The binder, an antibody Fv, covers a leucine-rich helical face of a bacterial glutaredoxin domain-containing protein, along with the neighbouring loops and the N-terminal segment. A lysine and an arginine give this surface some positive charge.

Target sequence: MTRGVDEIYVAKGKKAVHLDLKASRPGKAELLALLLGPTGGLRAPTLRVGRTLLVGFNEEAYAKILK

Starting design: VH: EVQLVESGGGLVQPGGSLRLSCAASGFTISQLAIHWVRQAPGKGLEWVAEFMIQVGIIYYADSVKGRFTISADTSKNTAYLQMNSLRAEDTAVYYCARDPRYSGGGKPVFAIKYWGQGTLVTVSS VL: DIQMTQSPSSLSASVGDRVTITCRASQSISSYLAWYQQKPGKAPKLLIYSASRLASGVPSRFSGSRSGTDFTLTISSLQPEDFATYYCQQYYYSPYTFGQGTKVEIK

Co-folded model of the target and the binder:
């Protein structure tokens, strides 16, 4: 049974964008543009840790979530 | 051919629970968003929930938050709506629907395009 | 939440009439506005997306337009099969609210 996530960290260059899905409501098109690659799939790499999604590689986000 | 088939509706007493199913065929739900939309008898359309399954993002209408849970079983290509603590005002035809991230003709369409035929939920003593 | 105020609630018109239905968003939704047609006992059918783009298979007598937060669905020459209820929906961000609906009756 697939369930949702509570937050997403998205790599954007050397920065990470943090999306707290319980606290904010980004526009749908803007959100998907941030998360999806040119073919409509999730940007690589993507890792799910519990209820946290990590989209794209960002060293700080990985260190924070994978500790 | 794209199809969505809802099931699991019926008569239930207030405070009861039901689980609705949305069986999809002709596409893979894991790469799309599934919506639930309801319509009370003689009334307008009300958006209930969205699951953007690929990205794991779920939103609910305030009227159902905390009582309804949307989920999916991608191995069965089926989405679900678990409805708990049902109230008389939850009486409605429940549609599952999808918005395509692609149009099938190459143009993206983010609006809800494909709808099931609905399943009736009646909450009454 | 974004409120969608749709008007009129109902109208009667003759075959061949030009029919206009309006929907106003309580805040900017860009062009993320869809129009649906629903006939009794049936699921809604997508007519217009992105405020003005005609969905596949929809007759060209249907059109949509946007002016700021005001959106219009137009049926240029009403046909007997256009008897239905019409809904707008914003899909900019959740909750993806619908207008109240407009019932179109053909005289």

Binder residues are marked HC (heavy chain) or LC (light chain) and numbered sequentially along each chain; unmarked residues are the target's. Nothing was measured in a lab: every structure and effect is computed. Each candidate is made from, and compared with, the best design so far, and only improvements are carried forward.

## Candidate 1

LC P95R + LC Y96R puts arginines at two CDR-L3 positions that graze R25 and K28, respectively. For this variant, predicted affinity declines sharply. No reliable binding pose emerges, plausibly because the added positive charges face two basic target residues.

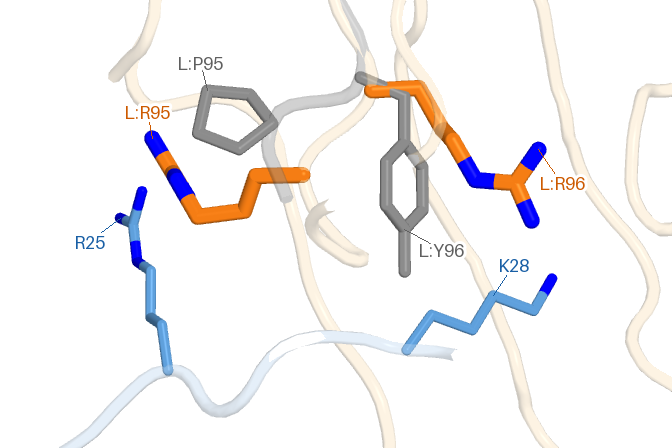
LC P95R + LC Y96R overlaid on the earlier pose near R25 and K28, with old side chains gray, new ones orange and target residues blue. Here and below, any dashes link polar atoms that lie close in one sampled model; the text goes by what most predictions agree on, which may be fewer bonds.

## Candidate 2

HC G56A + LC S94M changes two residues whose backbones hydrogen-bond to the target, at V5 and R25 respectively. The variant is predicted to engage the target far less strongly than the best design so far. Its placement is uncertain. Either larger side chain might crowd a close backbone approach.

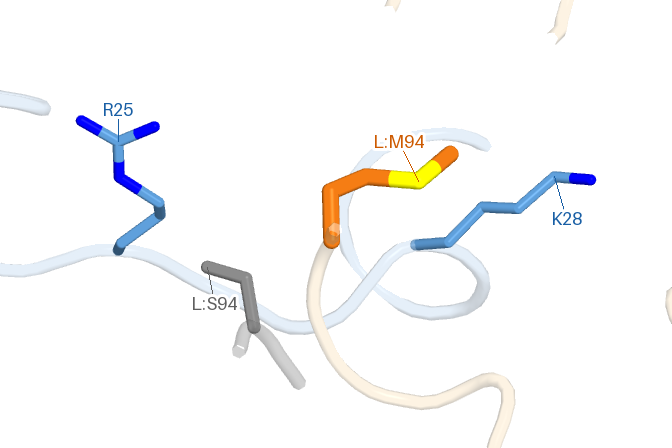
LC S94M beside R25 and K28.

## Candidate 3

HC Q54P + HC D99E replaces a glutamine resting on L42 and an aspartate salt-bridged to K28. What this does to predicted binding is essentially nothing, so neither mutation is kept.

The longer glutamate preserves the salt bridge, while the proline only brushes L42. Elsewhere, HC M52 gains L31, HC Y102 gains L32 and HC G104 makes a backbone hydrogen bond with T39, but LC Y92 loses G27. These gains and losses may cancel.

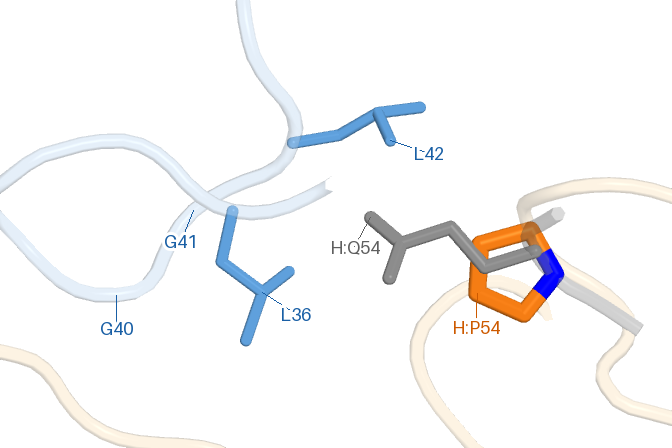
HC Q54P with L36, G40, G41 and L42.

## Candidate 4

HC H35S + HC E50D shortens a histidine that grazes K28 and a glutamate that forms a salt bridge with it. With these mutations, the complex is expected to form much less readily. There is no dependable pose, but aspartate may fall short of the lysine, or serine may leave its surroundings poorly supported.

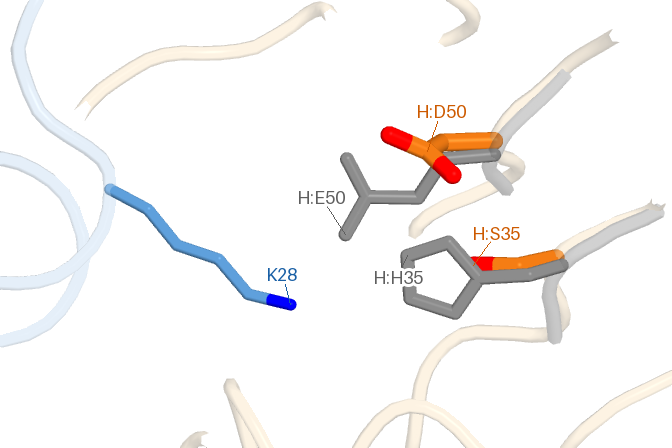
HC H35S + HC E50D overlaid on the earlier pose near K28.

## Candidate 5

HC E50A + HC I57V removes that same acid and trims an isoleucine lying against I8, L21 and L31. Computed affinity falls steeply, and the binder cannot be placed with confidence. Losing a charge partner for K28 is a likely cause, though reduced hydrophobic packing could contribute.

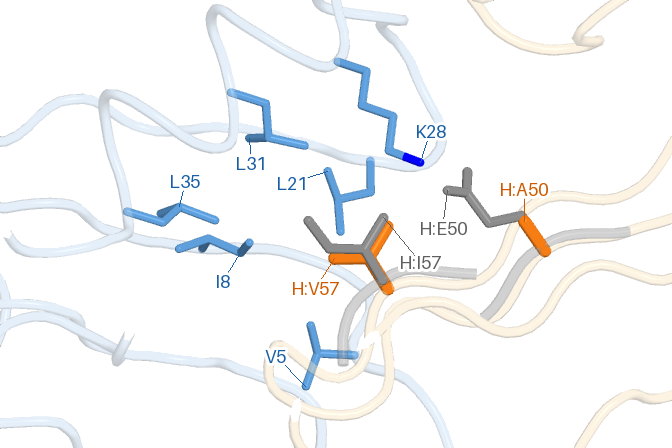
HC E50A + HC I57V overlaid on the earlier pose among V5, I8, L21, K28, L31 and L35.

## Candidate 6

LC Y32A + LC Y93T takes away the tyrosine rings that lie on A29 and R25, respectively. This variant is predicted to engage the target much more weakly. No clear pose remains, perhaps because the smaller side chains cover too little of the helix start and the loop before it.

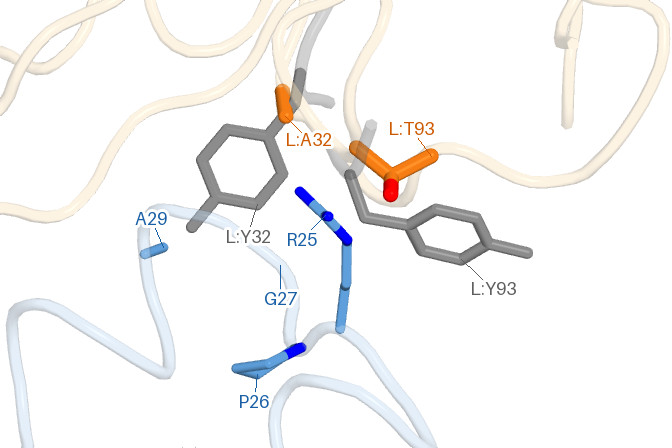
LC Y32A + LC Y93T with R25, P26, G27 and A29.

## Candidate 7

HC F51S + LC S94E exchanges a phenylalanine against T2 and R3, and the serine whose backbone bonds to R25. The predicted effect is to reduce binding. The pose is unresolved, although losing the ring could loosen the hold on the target's N-terminus.

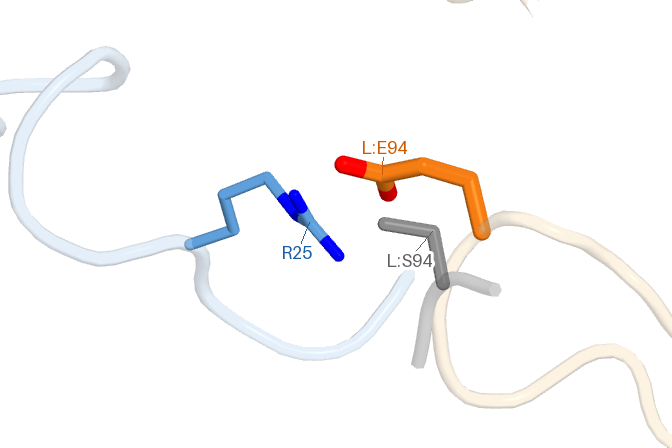
LC S94E next to R25.

## Candidate 8

LC Y93P + LC S94E alters two neighbours that meet R25, through packing and a backbone hydrogen bond respectively. The complex is expected to form less readily.

The proline makes no lasting contact, and the glutamate bonds to the backbone of K28 instead. Contacts shift more widely: among other changes, HC V55 gains L53, while HC I57 loses L21 and LC Y92 loses G27. A reshaped CDR-L3 may seat the binder less well.

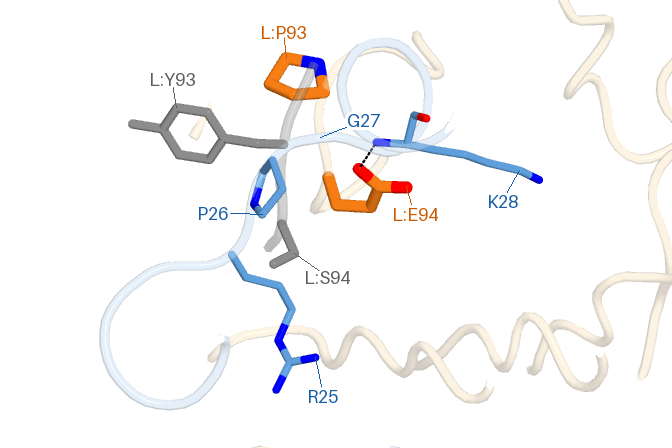
LC Y93P + LC S94E along R25, P26, G27 and K28.

## Candidate 9

HC I53T + HC R101N changes residues that just reach T2 and L36, respectively. Predicted affinity holds steady, and the starting design stays. Neither new residue keeps a consistent contact, while HC Q54 gains a hydrogen bond to the G40 backbone. Both original contacts are probably peripheral.

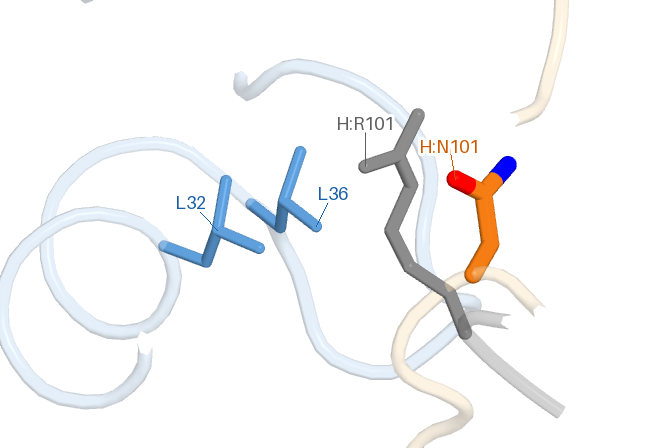
HC R101N near L32 and L36.

## Candidate 10

HC M52Y + HC I53Q replaces the methionine against L32 and the isoleucine skimming T2. The variant is predicted to engage the target far less strongly. It has no trustworthy pose. Since HC I53 was just replaced without evident cost, I suspect the rigid tyrosine fits poorly where flexible methionine lay, but glutamine could also matter.

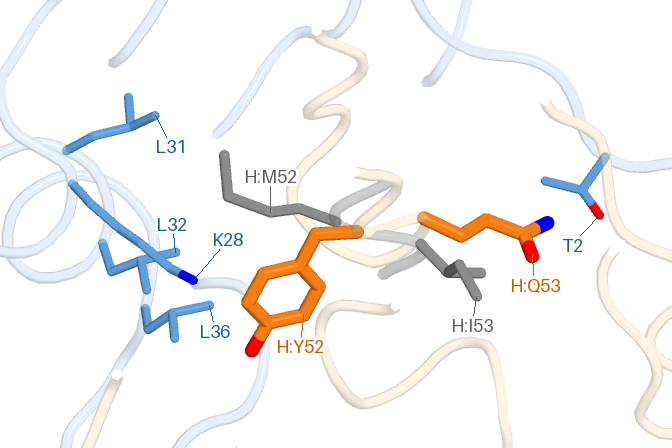
HC M52Y + HC I53Q overlaid on the earlier pose with T2, K28, L31, L32 and L36.

## Candidate 11

HC H35F + HC D99K changes the histidine at the edge of K28 and the aspartate paired with it. The computed effect is a large reduction in binding. No convincing pose is found. Charge reversal probably turns attraction to K28 into repulsion, and the phenylalanine may add crowding.

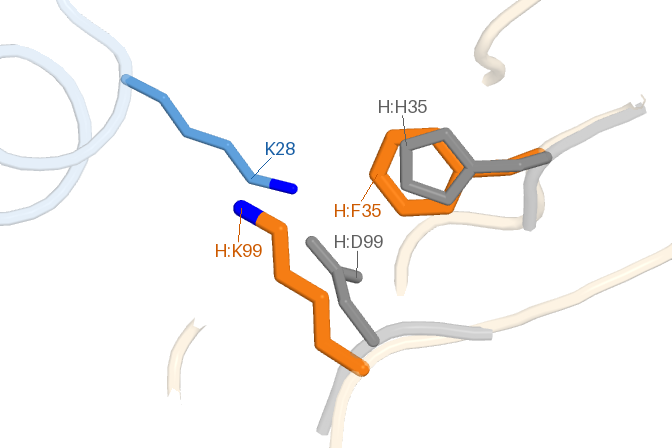
HC H35F + HC D99K overlaid on the earlier pose around K28.

## Candidate 12

HC I57Y + LC Y92D replaces the isoleucine among I8, L21 and L31, and a tyrosine that covers G27 and bonds backbone to backbone with K28. The complex is expected to form far less readily. Its geometry is uncertain, so both excess bulk in CDR-H2 and lost cover over G27 remain possible causes.

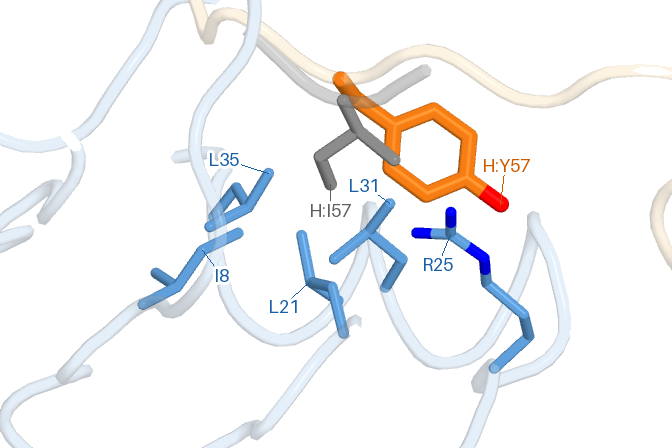
HC I57Y among I8, L21, R25, L31 and L35.

## Candidate 13

HC V55F + LC S94A enlarges a valine touching L35 and L42 and removes the hydroxyl from the serine bonded to R25. Predicted affinity improves, and this becomes the best design so far.

The phenylalanine reaches L32, L35, L36, L42 and L53, while alanine keeps the backbone hydrogen bond to R25. HC F51 loses T2, and HC I57 loses I8 and L31. Fuller packing of the leucine patch plausibly outweighs those losses, although neither mutation is tested alone.

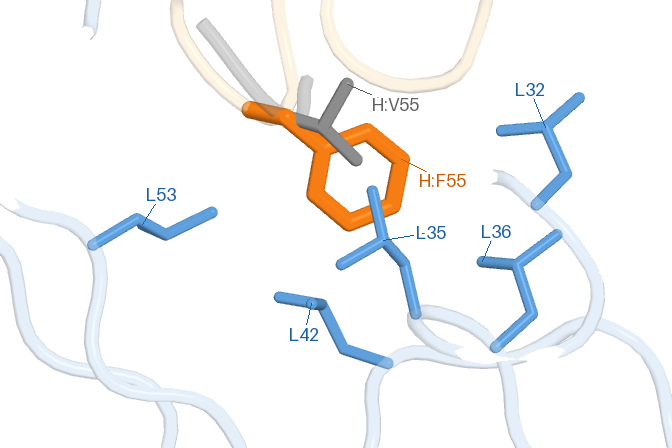
HC V55F with L32, L35, L36, L42 and L53.

## Candidate 14

HC F110Y + LC Y93V changes a phenylalanine now lying against K28, A29 and L32, and the tyrosine on R25. The variant is predicted to engage the target more strongly than the best design so far, and both mutations are kept.

Each new side chain retains its predecessor's partners. HC Y59 and LC A94 now also pack against R25, while LC D1 loses a salt bridge to it and HC F55 loses L32. The compact valine may let its neighbours close around the arginine, but the contacts do not show which mutation helps.

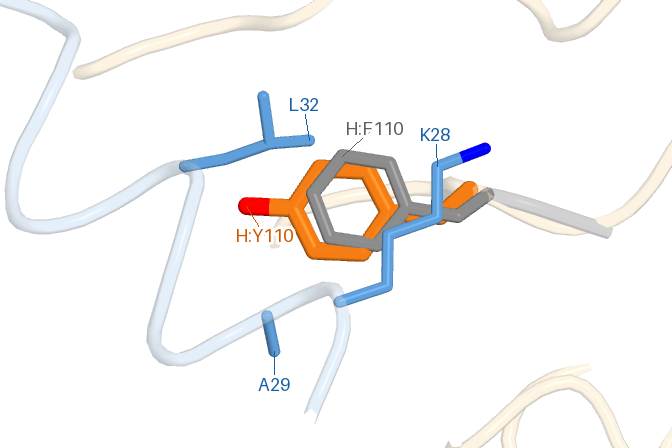
HC F110Y beside K28, A29 and L32.

## Candidate 15

HC Q54K + LC Y91D puts charges in place of the glutamine on L42 and a tyrosine that lightly touches K28. The predicted effect is to reduce binding greatly. Both new residues keep those contacts, and only the packing of LC Y92 on G27 disappears, which hardly explains so large a drop.

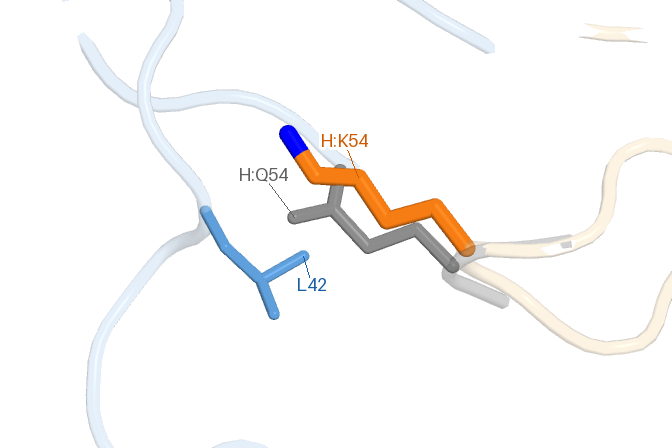
HC Q54K next to L42.

## Candidate 16

LC Y92I + LC Y96I replaces the tyrosine that covers G27 and bonds to the K28 backbone, and another that grazes K28. With these mutations, the complex is expected to form much less readily. No settled pose emerges; branched isoleucines may be unable to reproduce the rings' fit at the start of the helix.

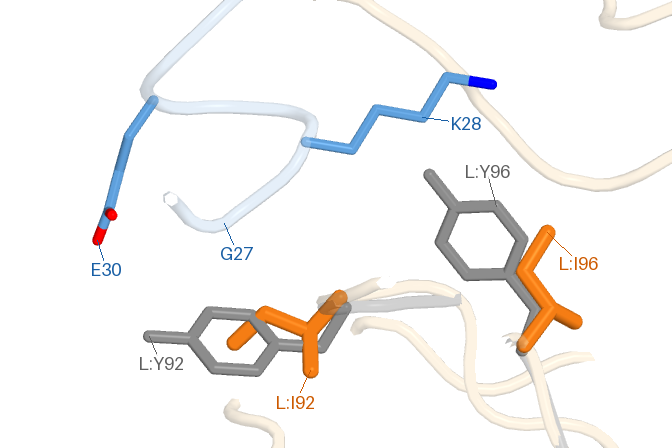
LC Y92I + LC Y96I overlaid on the earlier pose near G27, K28 and E30.

## The resulting design

The best design overall is candidate 14, carrying HC V55F + HC F110Y + LC Y93V + LC S94A. It is predicted to bind far better than the starting design, with moderate confidence in the modelled interface.

Final design: VH: EVQLVESGGGLVQPGGSLRLSCAASGFTISQLAIHWVRQAPGKGLEWVAEFMIQFGIIYYADSVKGRFTISADTSKNTAYLQMNSLRAEDTAVYYCARDPRYSGGGKPVYAIKYWGQGTLVTVSS VL: DIQMTQSPSSLSASVGDRVTITCRASQSISSYLAWYQQKPGKAPKLLIYSASRLASGVPSRFSGSRSGTDFTLTISSLQPEDFATYYCQQYYVAPYTFGQGTKVEIK

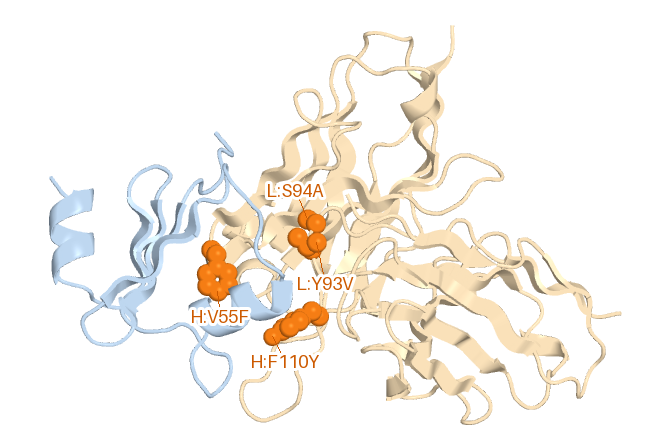
The whole final complex, with the target pale blue, the binder pale orange and side chains that differ from the start as orange spheres.

## What this target wants

The predictions favor a binder that pairs acids with K28 and covers the leucines with hydrophobic side chains. HC E50 and HC D99 supply the acids, and glutamate appears tolerated at the latter. HC F55 lays a ring across the leucine patch, supported by flexible HC M52 and aliphatic HC I57, while HC G56 bonds to the backbone of V5.

Around G27 to A29, the favored design uses aromatic rings at HC Y110, LC Y32 and LC Y92. Beside R25 it uses compact LC V93 and LC A94, with the backbone hydrogen bond intact.

Because the mutations come in pairs, each preference is an inference. With that caveat, the predictions argue against shortening, removing or reversing the acids at K28, adding arginines opposite the basic residues, putting tyrosine in place of HC M52 or HC I57, and stripping the rings from LC Y32, LC Y91, LC Y92 or LC Y96.